The target was a Bacillota phosphonate metabolism protein of the transferase hexapeptide repeat family: MKLTKEVTIGQDVVLKQTVFSIYNKVGAHSVIENSSFGKYSYCEPYGMIQNTIIHSFVDIARNVRIGATQHPLHRPTTHHITYRRRMYDVANSDDEEFFAQRRGRITEIGHDVWIGHGAIIEAGIQIGNGAVVGSGAVVTHDVPPYAIVAGVPAKILRFRFDREQIAQLLRIAWWDWDDAVFRSRIDDFSLDIDSFIRKYRKG

The starting binder was a 117-residue nanobody (VHH): QLQLVESGGGLVQAGGSLRLSCTASGSTTLMGWFRQGPGKEREFVASINVINGNTYYVDSVKGRFTISRDNAKNTLYLQMNSLKSEDTAVYYCAAIPVYSYSGKFHWGKGTRVTVSS

This is the structural model for those sequences.
């Protein structure tokens, strides 16, 4: 398979109000709503993603849930009848304020993130640049840049790099390089991290 | 604290047009307009997702109202055309701040729109 500047869409994918960049892939049987993909980001089959900004160079494995929506815990009932009112013929309109708030509770997946098989990311969560979410993790809180998290609920296991290396990578922000520049530098992504930083660090 | 300041309300004849503005003091993920008519509950009018530009409208205003945003000025607009008497209401700017754990709207003080026959 060769990806192009147009999104590659697998079999039986449902897309609603979703925007793409270059070199994107949506795996078969995925459902994606009110979301966006940065360049070089993809998901494998059976994803369910809503109200999510996926930045650039994001790897999303099979069977991942991002933006898992919440029911109203403070109402006398958590049942969706209170906001899907037309479905049950209890009003002529739905609770549009509720839905506007749900759509505005954006989940953000930073640049260079890897989300493992079967992970669940709750709505409104921010996954920092370079972070890793382990397979089967349930992420209920924000994840710092370059942290590796796992478990139910997900907890930080360690960081990919030390504090200074992380700071330098965030300043370099290689994911913001123009595409031609990035492609010309592809071999440098096989360097060890200190050599890469030494070559590209700012200041 | 996120501050929202509306302007542009006024008196207009039915069939006329009016443009509302709302300036936000900080970064938001979503901005929108709600309205409250005399003796009525507040209702959703329109919203725009600040990050991806998706817009939503209540059915009664589709084709007549247009929501837009000027990113440089951090200002939300509502262009209201073909106004009807039932559009008479106090219009409230609403927004969700970035990094809001609760996801709840913050509200402006409102601007009054009166549509006369």
């Amino acid at each position: 398979m060769k990806l192009t500047k147009e999104v590659t869409i697998g079999q039986d994918v449902v897309l609603k109000q979703t925007v793409f960049s270059i070199y994107n892939k949506v795996g078969a049987h995925s459902v994606i709503e009110n979301s966006s993909f940065g360049k070089y980001s993809y998901c494998e089959p059976y994803g369910m993603i809503q109200n999510t900004i996926i930045h650039s160079f994001v790897d999303i494995a099979r069977n991942v849930r991002i933006g898992a929506t919440q029911h109203p815990l403070h109402r006398p009932t958590t049942h969706h009848i209170t906001y899907r009112r037309r479905m049950y013929d209890v009003a002529n309109s739905d609770d549009e304020e509720f839905f506007a708030q749900r759509r505005g509770r954006i989940t953000e997946i930073g640049h260079d993130v890897w989300i493992g098989h079967g992970a669940i990311i709750e709505a409104g969560i921010q996954i920092g640049n370079g972070a890793v979410v382990g397979s089967g993790a349930v992420v209920t809180h924000d994840v710092p840049p370059y942290a590796i998290v796992a478990g139910v609920p997900a907890k930080i296991l360690r960081f990919r790099f030390d504090r200074e290396q992380i700071a330098q990578l965030l300043r370099i922000a290689w994911w913001d390089w123009d595409d031609a520049v990035f492609r010309s530098r592809i071999d440098d992504f096989s360097l060890d991290i200190d050599s890469f930083i030494r070559k590209y660090r700012k200041g | 604290q996120l501050q929202l300041v509306e302007s542009g309300g006024g008196l207009v004849q039915a069939g006329g047009s009016l443009r509302l503005s709302c300036t936000a003091s900080g970064s938001t993920t979503l901005m929108g307009w709600f309205r409250q008519g005399p003796g009525k509950e507040r209702e959703f009018v329109a919203s725009i997702n600040v990050i991806n530009g998706n817009t939503y409208y209540v059915d009664s205003v589709k084709g007549r109202f247009t929501i837009s945003r000027d990113n440089a000025k951090n200002t939300l607009y509502l262009q209201m055309n073909s106004l009807k008497s039932e559009d008479t209401a106090v219009y409230y700017c609403a927004a969700i701040p970035v990094y809001s754990y609760s996801g709840k709207f913050h509200w402006g003080k409102g601007t009054r729109v009166t549509v006369s026959s």

Residues were numbered sequentially along each chain, without an antibody scheme. The site combined a helical stretch of the target, from Glu96 to Gly104, with strand and loop residues including Gln17, Asn34 and Ile53. The nanobody's framework, CDR1 and CDR3 met the helical stretch, while CDR2 reached the other three residues. All structures and binding effects were computed, and none was measured.

The complex bearing Phe105→Asn, near the end of CDR3, was predicted to be far looser than with the running best, at this point the starting design. Phe105 had lain against target Glu97, Ala100 and Gln101, with a backbone hydrogen bond to Gln101. The variant could not be placed reliably, so its contacts offered no explanation.

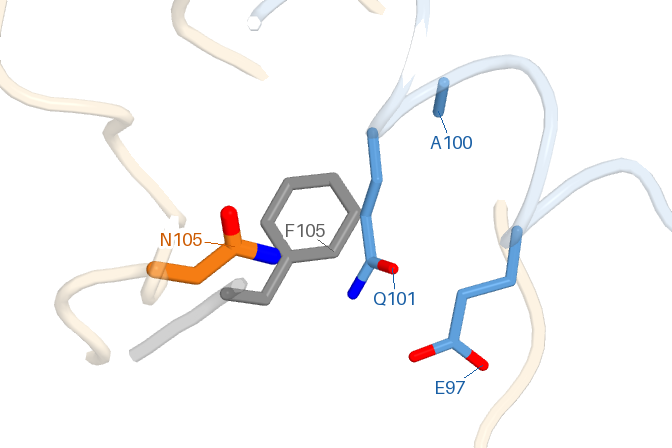
Phe105→Asn, with the old side chain in gray, the new one in orange, and target Glu97, Ala100 and Gln101 in blue. Dashes in these pictures mark polar contacts in a single prediction; the text counts only contacts that most of the models share.

For the binder carrying Ile51→Thr in CDR2, the modelled association was on par with the running best. The smaller, more polar threonine still touched target Ile53, and binder Ser47 and Asn49 gained hydrogen bonds to target Arg103 without net benefit. Ile51 was retained.

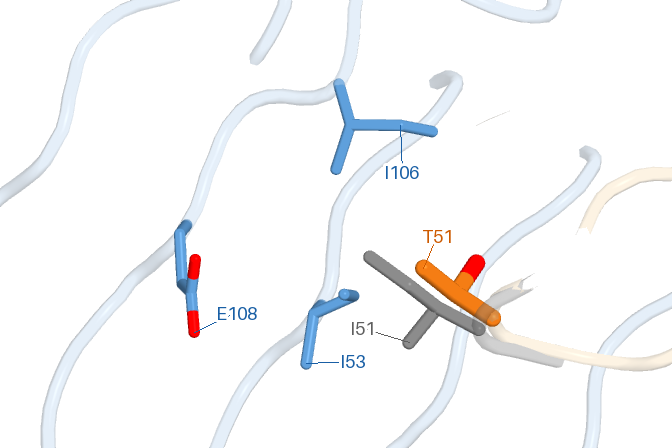
Ile51→Thr beside target Ile53, Ile106 and Glu108.

With the running best as the baseline, Asn52→Phe in CDR2 left predicted affinity about the same. A hydrogen bond to target Asn34 gave way to ring packing against Asn34, Ser35, Ser36 and Ile53, while binder Asn54 lost its bonds to target Gln17 and Asn34. The gains and losses may have cancelled, and Asn52 stayed.

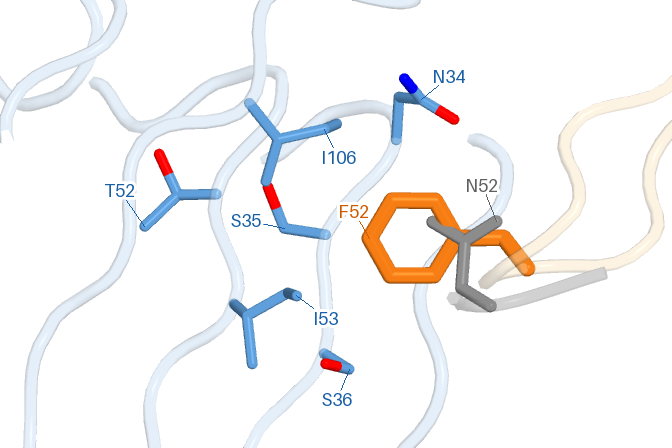
Asn52→Phe with target Asn34, Ser35, Ser36 and Ile53.

The complex with Tyr101→Trp in CDR3 was computed to be looser than with the running best. Tyr101 had only grazed target Arg105, and the tryptophan variant had no dependable placement. The larger ring may have been hard to accommodate.

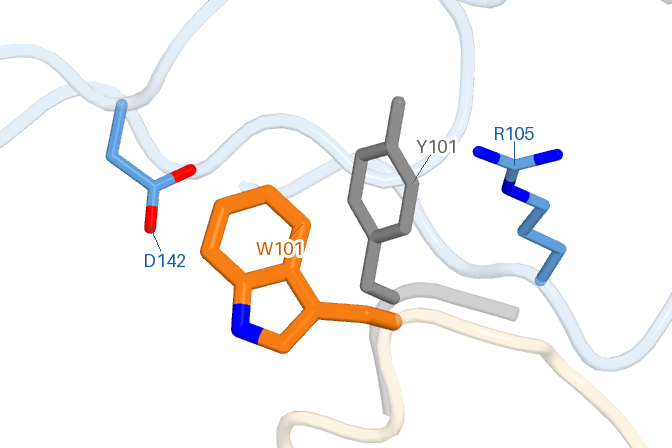
Tyr101→Trp near target Arg105 and Asp142.

For Tyr101→Met, the predicted association was disfavored relative to the running best. Methionine made no persistent contact in place of tyrosine's marginal one, suggesting that a flexible nonpolar chain had little to offer the charged surface around target Arg105.

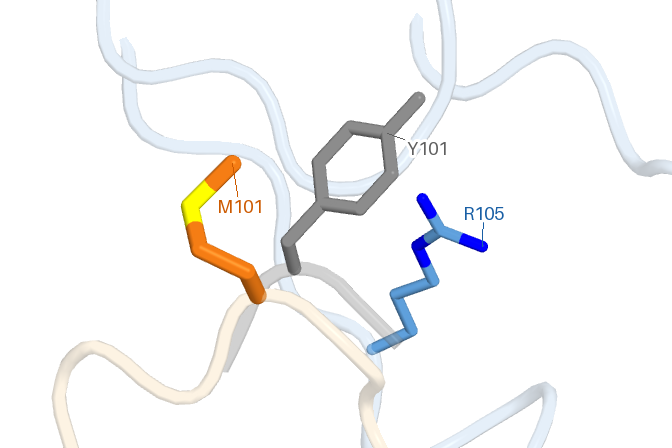
Tyr101→Met near target Arg105.

Thr29→Ser in CDR1 kept computed affinity at the level of the running best and was not adopted. Serine preserved the hydroxyl group and the hydrogen bond to the backbone of target Gly104, and it also touched Ile106. Binder Phe105 lost its backbone bond to target Gln101 at no evident cost.

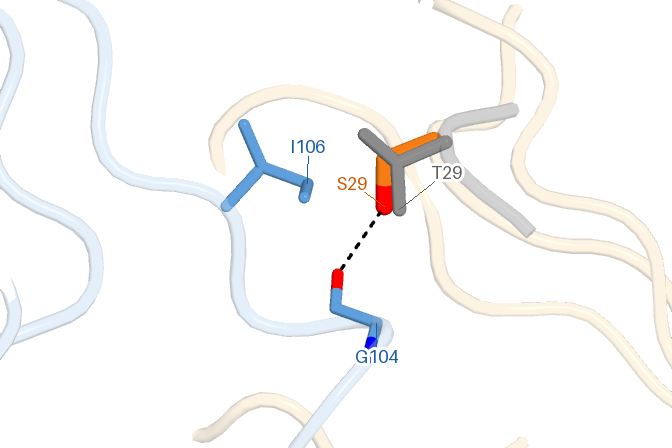
Thr29→Ser with target Gly104 and Ile106.

The complex bearing Thr29→Asn was expected to be about as tight as with the running best. Asparagine rested against target Ile106 but lost the bond to Gly104, and the backbone bond from binder Phe105 to target Gln101 again disappeared. The Gly104 bond thus seemed dispensable with this polar replacement. Thr29 was kept.

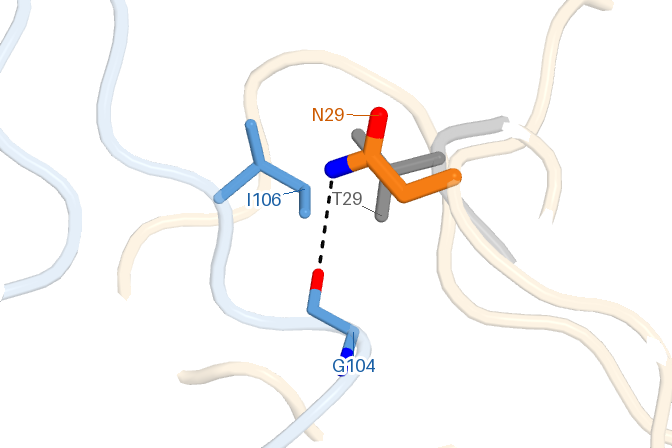
Thr29→Asn with target Gly104 and Ile106.

For the binder carrying Phe105→Ser, the computed association matched the running best. Serine traded the ring's packing for a hydrogen bond to target Glu97, and the nanobody shifted. Framework residues Phe34, Glu41 and Phe44 gained contacts with target Glu96, Ser93 and Arg103, respectively, while binder Thr29, Leu30 and Ile51 lost theirs with target Gly104, Arg103 and Ile53. This rearrangement may have compensated for the missing ring, although why asparagine had not allowed the same was unclear. Phe105 remained.

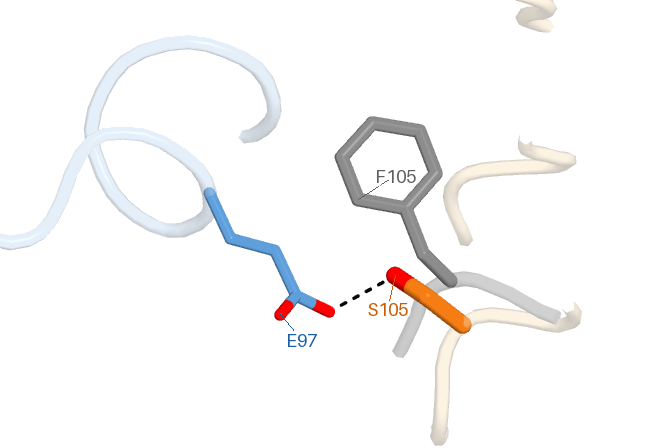
Phe105→Ser and target Glu97, with the old binder superimposed on the new pose.

Relative to the running best, Tyr101→Arg raised predicted affinity and was carried forward. Where tyrosine had scarcely reached target Arg105, arginine formed a backbone hydrogen bond to it and a salt bridge with target Asp142. Since tryptophan and methionine had both fared worse than tyrosine, the gain probably reflected a positive charge on a long side chain more than size alone.

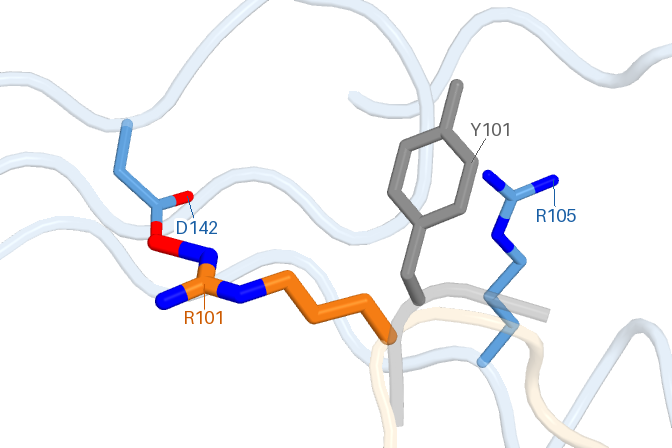
Tyr101→Arg with target Arg105 and Asp142.

The complex bearing Phe105→His was predicted to be far looser than with the running best, which now contained Arg101. There, Phe105 had covered target Ala100 and Gln101, whereas the histidine variant gave no trustworthy binding geometry. A smaller, polar ring was apparently a poor substitute on this helical surface.

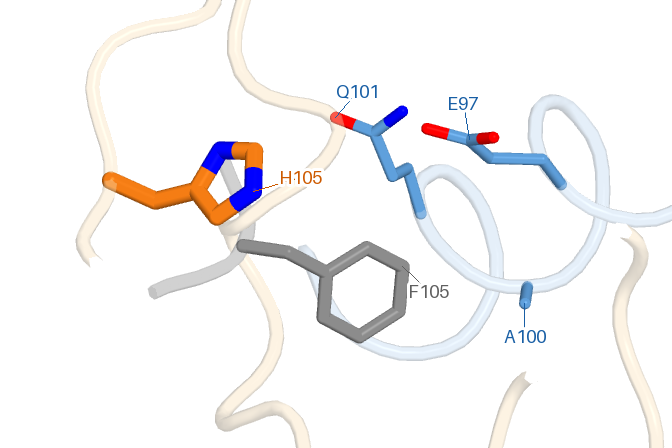
Phe105→His superimposed on the earlier design's pose, with target Glu97, Ala100 and Gln101.

With Ile51→Leu, the modelled association was comparable to the running best, and isoleucine stayed. Leucine contacted target Ile53 as isoleucine and threonine had, suggesting that this nonpolar contact tolerated several side-chain shapes.

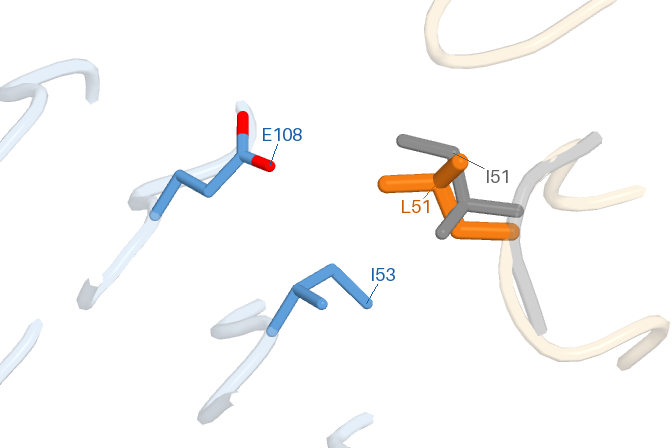
Ile51→Leu beside target Ile53 and Glu108.

Against the same baseline, Ser47→Lys at the base of CDR2 sharply lowered predicted affinity. Serine had made only slight contact with target Arg103, and the lysine variant could not be positioned with confidence. Crowding and charge repulsion near that arginine were plausible causes.

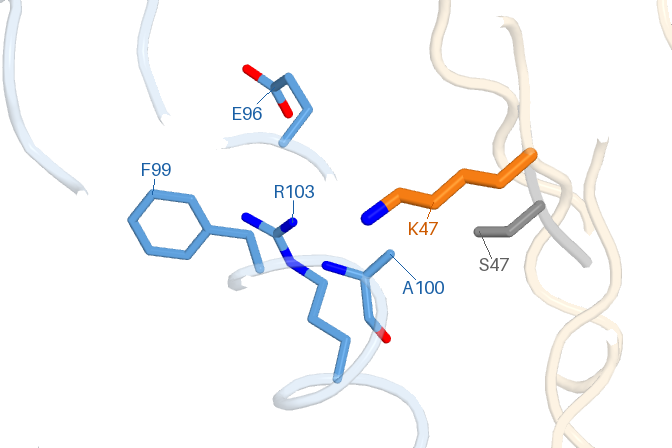
Ser47→Lys with target Glu96, Phe99, Ala100 and Arg103.

The complex with Thr29→Val was modelled as looser than with the running best. Valine, which has a methyl in place of threonine's hydroxyl, kept the contact with target Ile106 but lost the bond to Gly104. Binder Arg101 also lost its backbone bond to target Arg105. Asparagine had given up the Gly104 bond without penalty before Arg101 was present, so the cost may have come from reduced polarity or from disturbing Arg101.

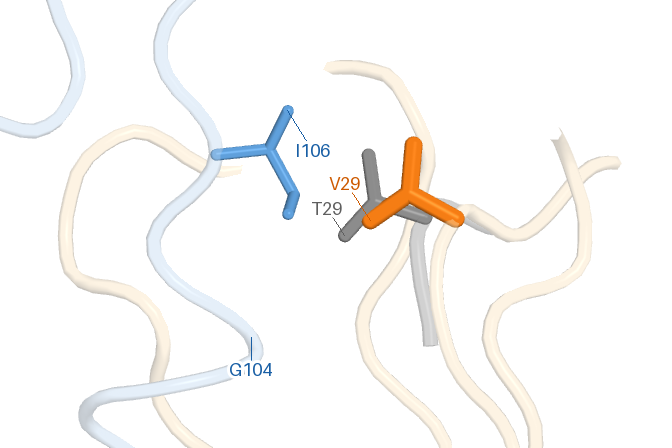
Thr29→Val with target Gly104 and Ile106.

For the binder carrying Asn54→His in CDR2, the predicted association was favored over the running best, and the change was kept. Histidine still lay against target Gln17 but lacked asparagine's hydrogen bonds to the Gln17 backbone and Asn34. Elsewhere, binder Leu30 gained contact with target Ala100, and binder Arg42 lost its salt bridge with target Glu97. These contacts did not readily explain the improvement.

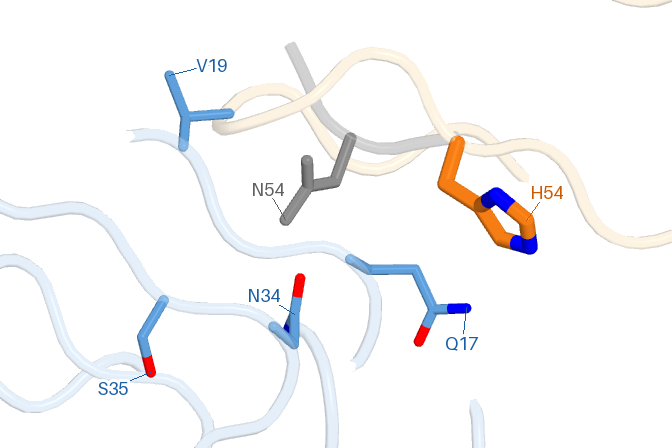
Asn54→His with target Gln17, Val19, Asn34 and Ser35.

With the updated running best as the baseline, Val98→Arg in CDR3 greatly raised predicted affinity and was adopted. Valine had made no lasting contact with the target, whereas arginine formed a salt bridge with Glu108 on a target strand. The longer, positive side chain probably helped by reaching a carboxylate that valine could not engage.

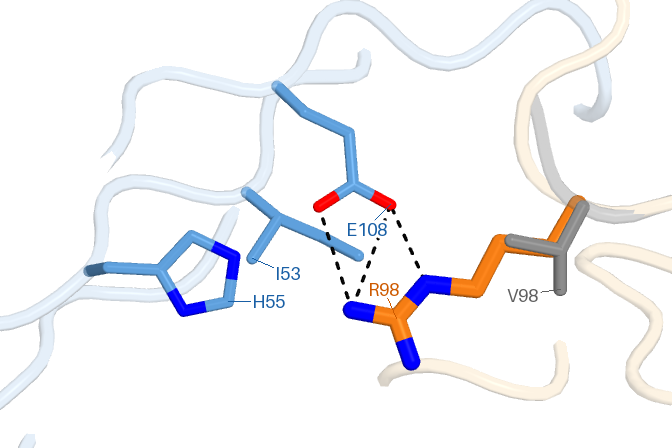
Val98→Arg with target Ile53, His55 and Glu108.

The best design overall carried Asn54→His/Val98→Arg/Tyr101→Arg and was predicted to bind far better than the start, with a confidently modelled interface: QLQLVESGGGLVQAGGSLRLSCTASGSTTLMGWFRQGPGKEREFVASINVINGHTYYVDSVKGRFTISRDNAKNTLYLQMNSLKSEDTAVYYCAAIPRYSRSGKFHWGKGTRVTVSS

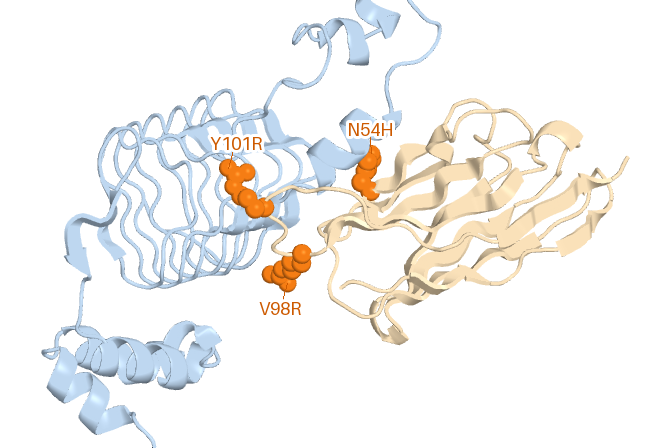
The final complex, with the target in pale blue, the binder in pale orange and the side chains that differ from the start as orange spheres.

Taken together, the predictions favored long, positive CDR3 side chains directed at acidic target residues. Binder Arg98 paired with target Glu108. In the final complex, binder Arg101 paired with target Glu122 instead of Asp142 and hydrogen-bonded to the backbones of Ala123 and Thr140, despite the like charge of nearby target Arg105.

The target's helical stretch was covered by the hydrophobic binder residues Leu30, Phe34, Phe44, Ile96 and Phe105, with the small, polar Ser47 and Thr29 bonding to target Arg103 and Gly104. In CDR2, histidine was preferred to asparagine at position 54, against target Gln17, while positions 51 and 52 tolerated the replacements tried. On the binder, the predictions argued against lysine at 47, valine at 29, tryptophan or methionine at 101, and asparagine or histidine at 105, where serine broke even in a shifted pose.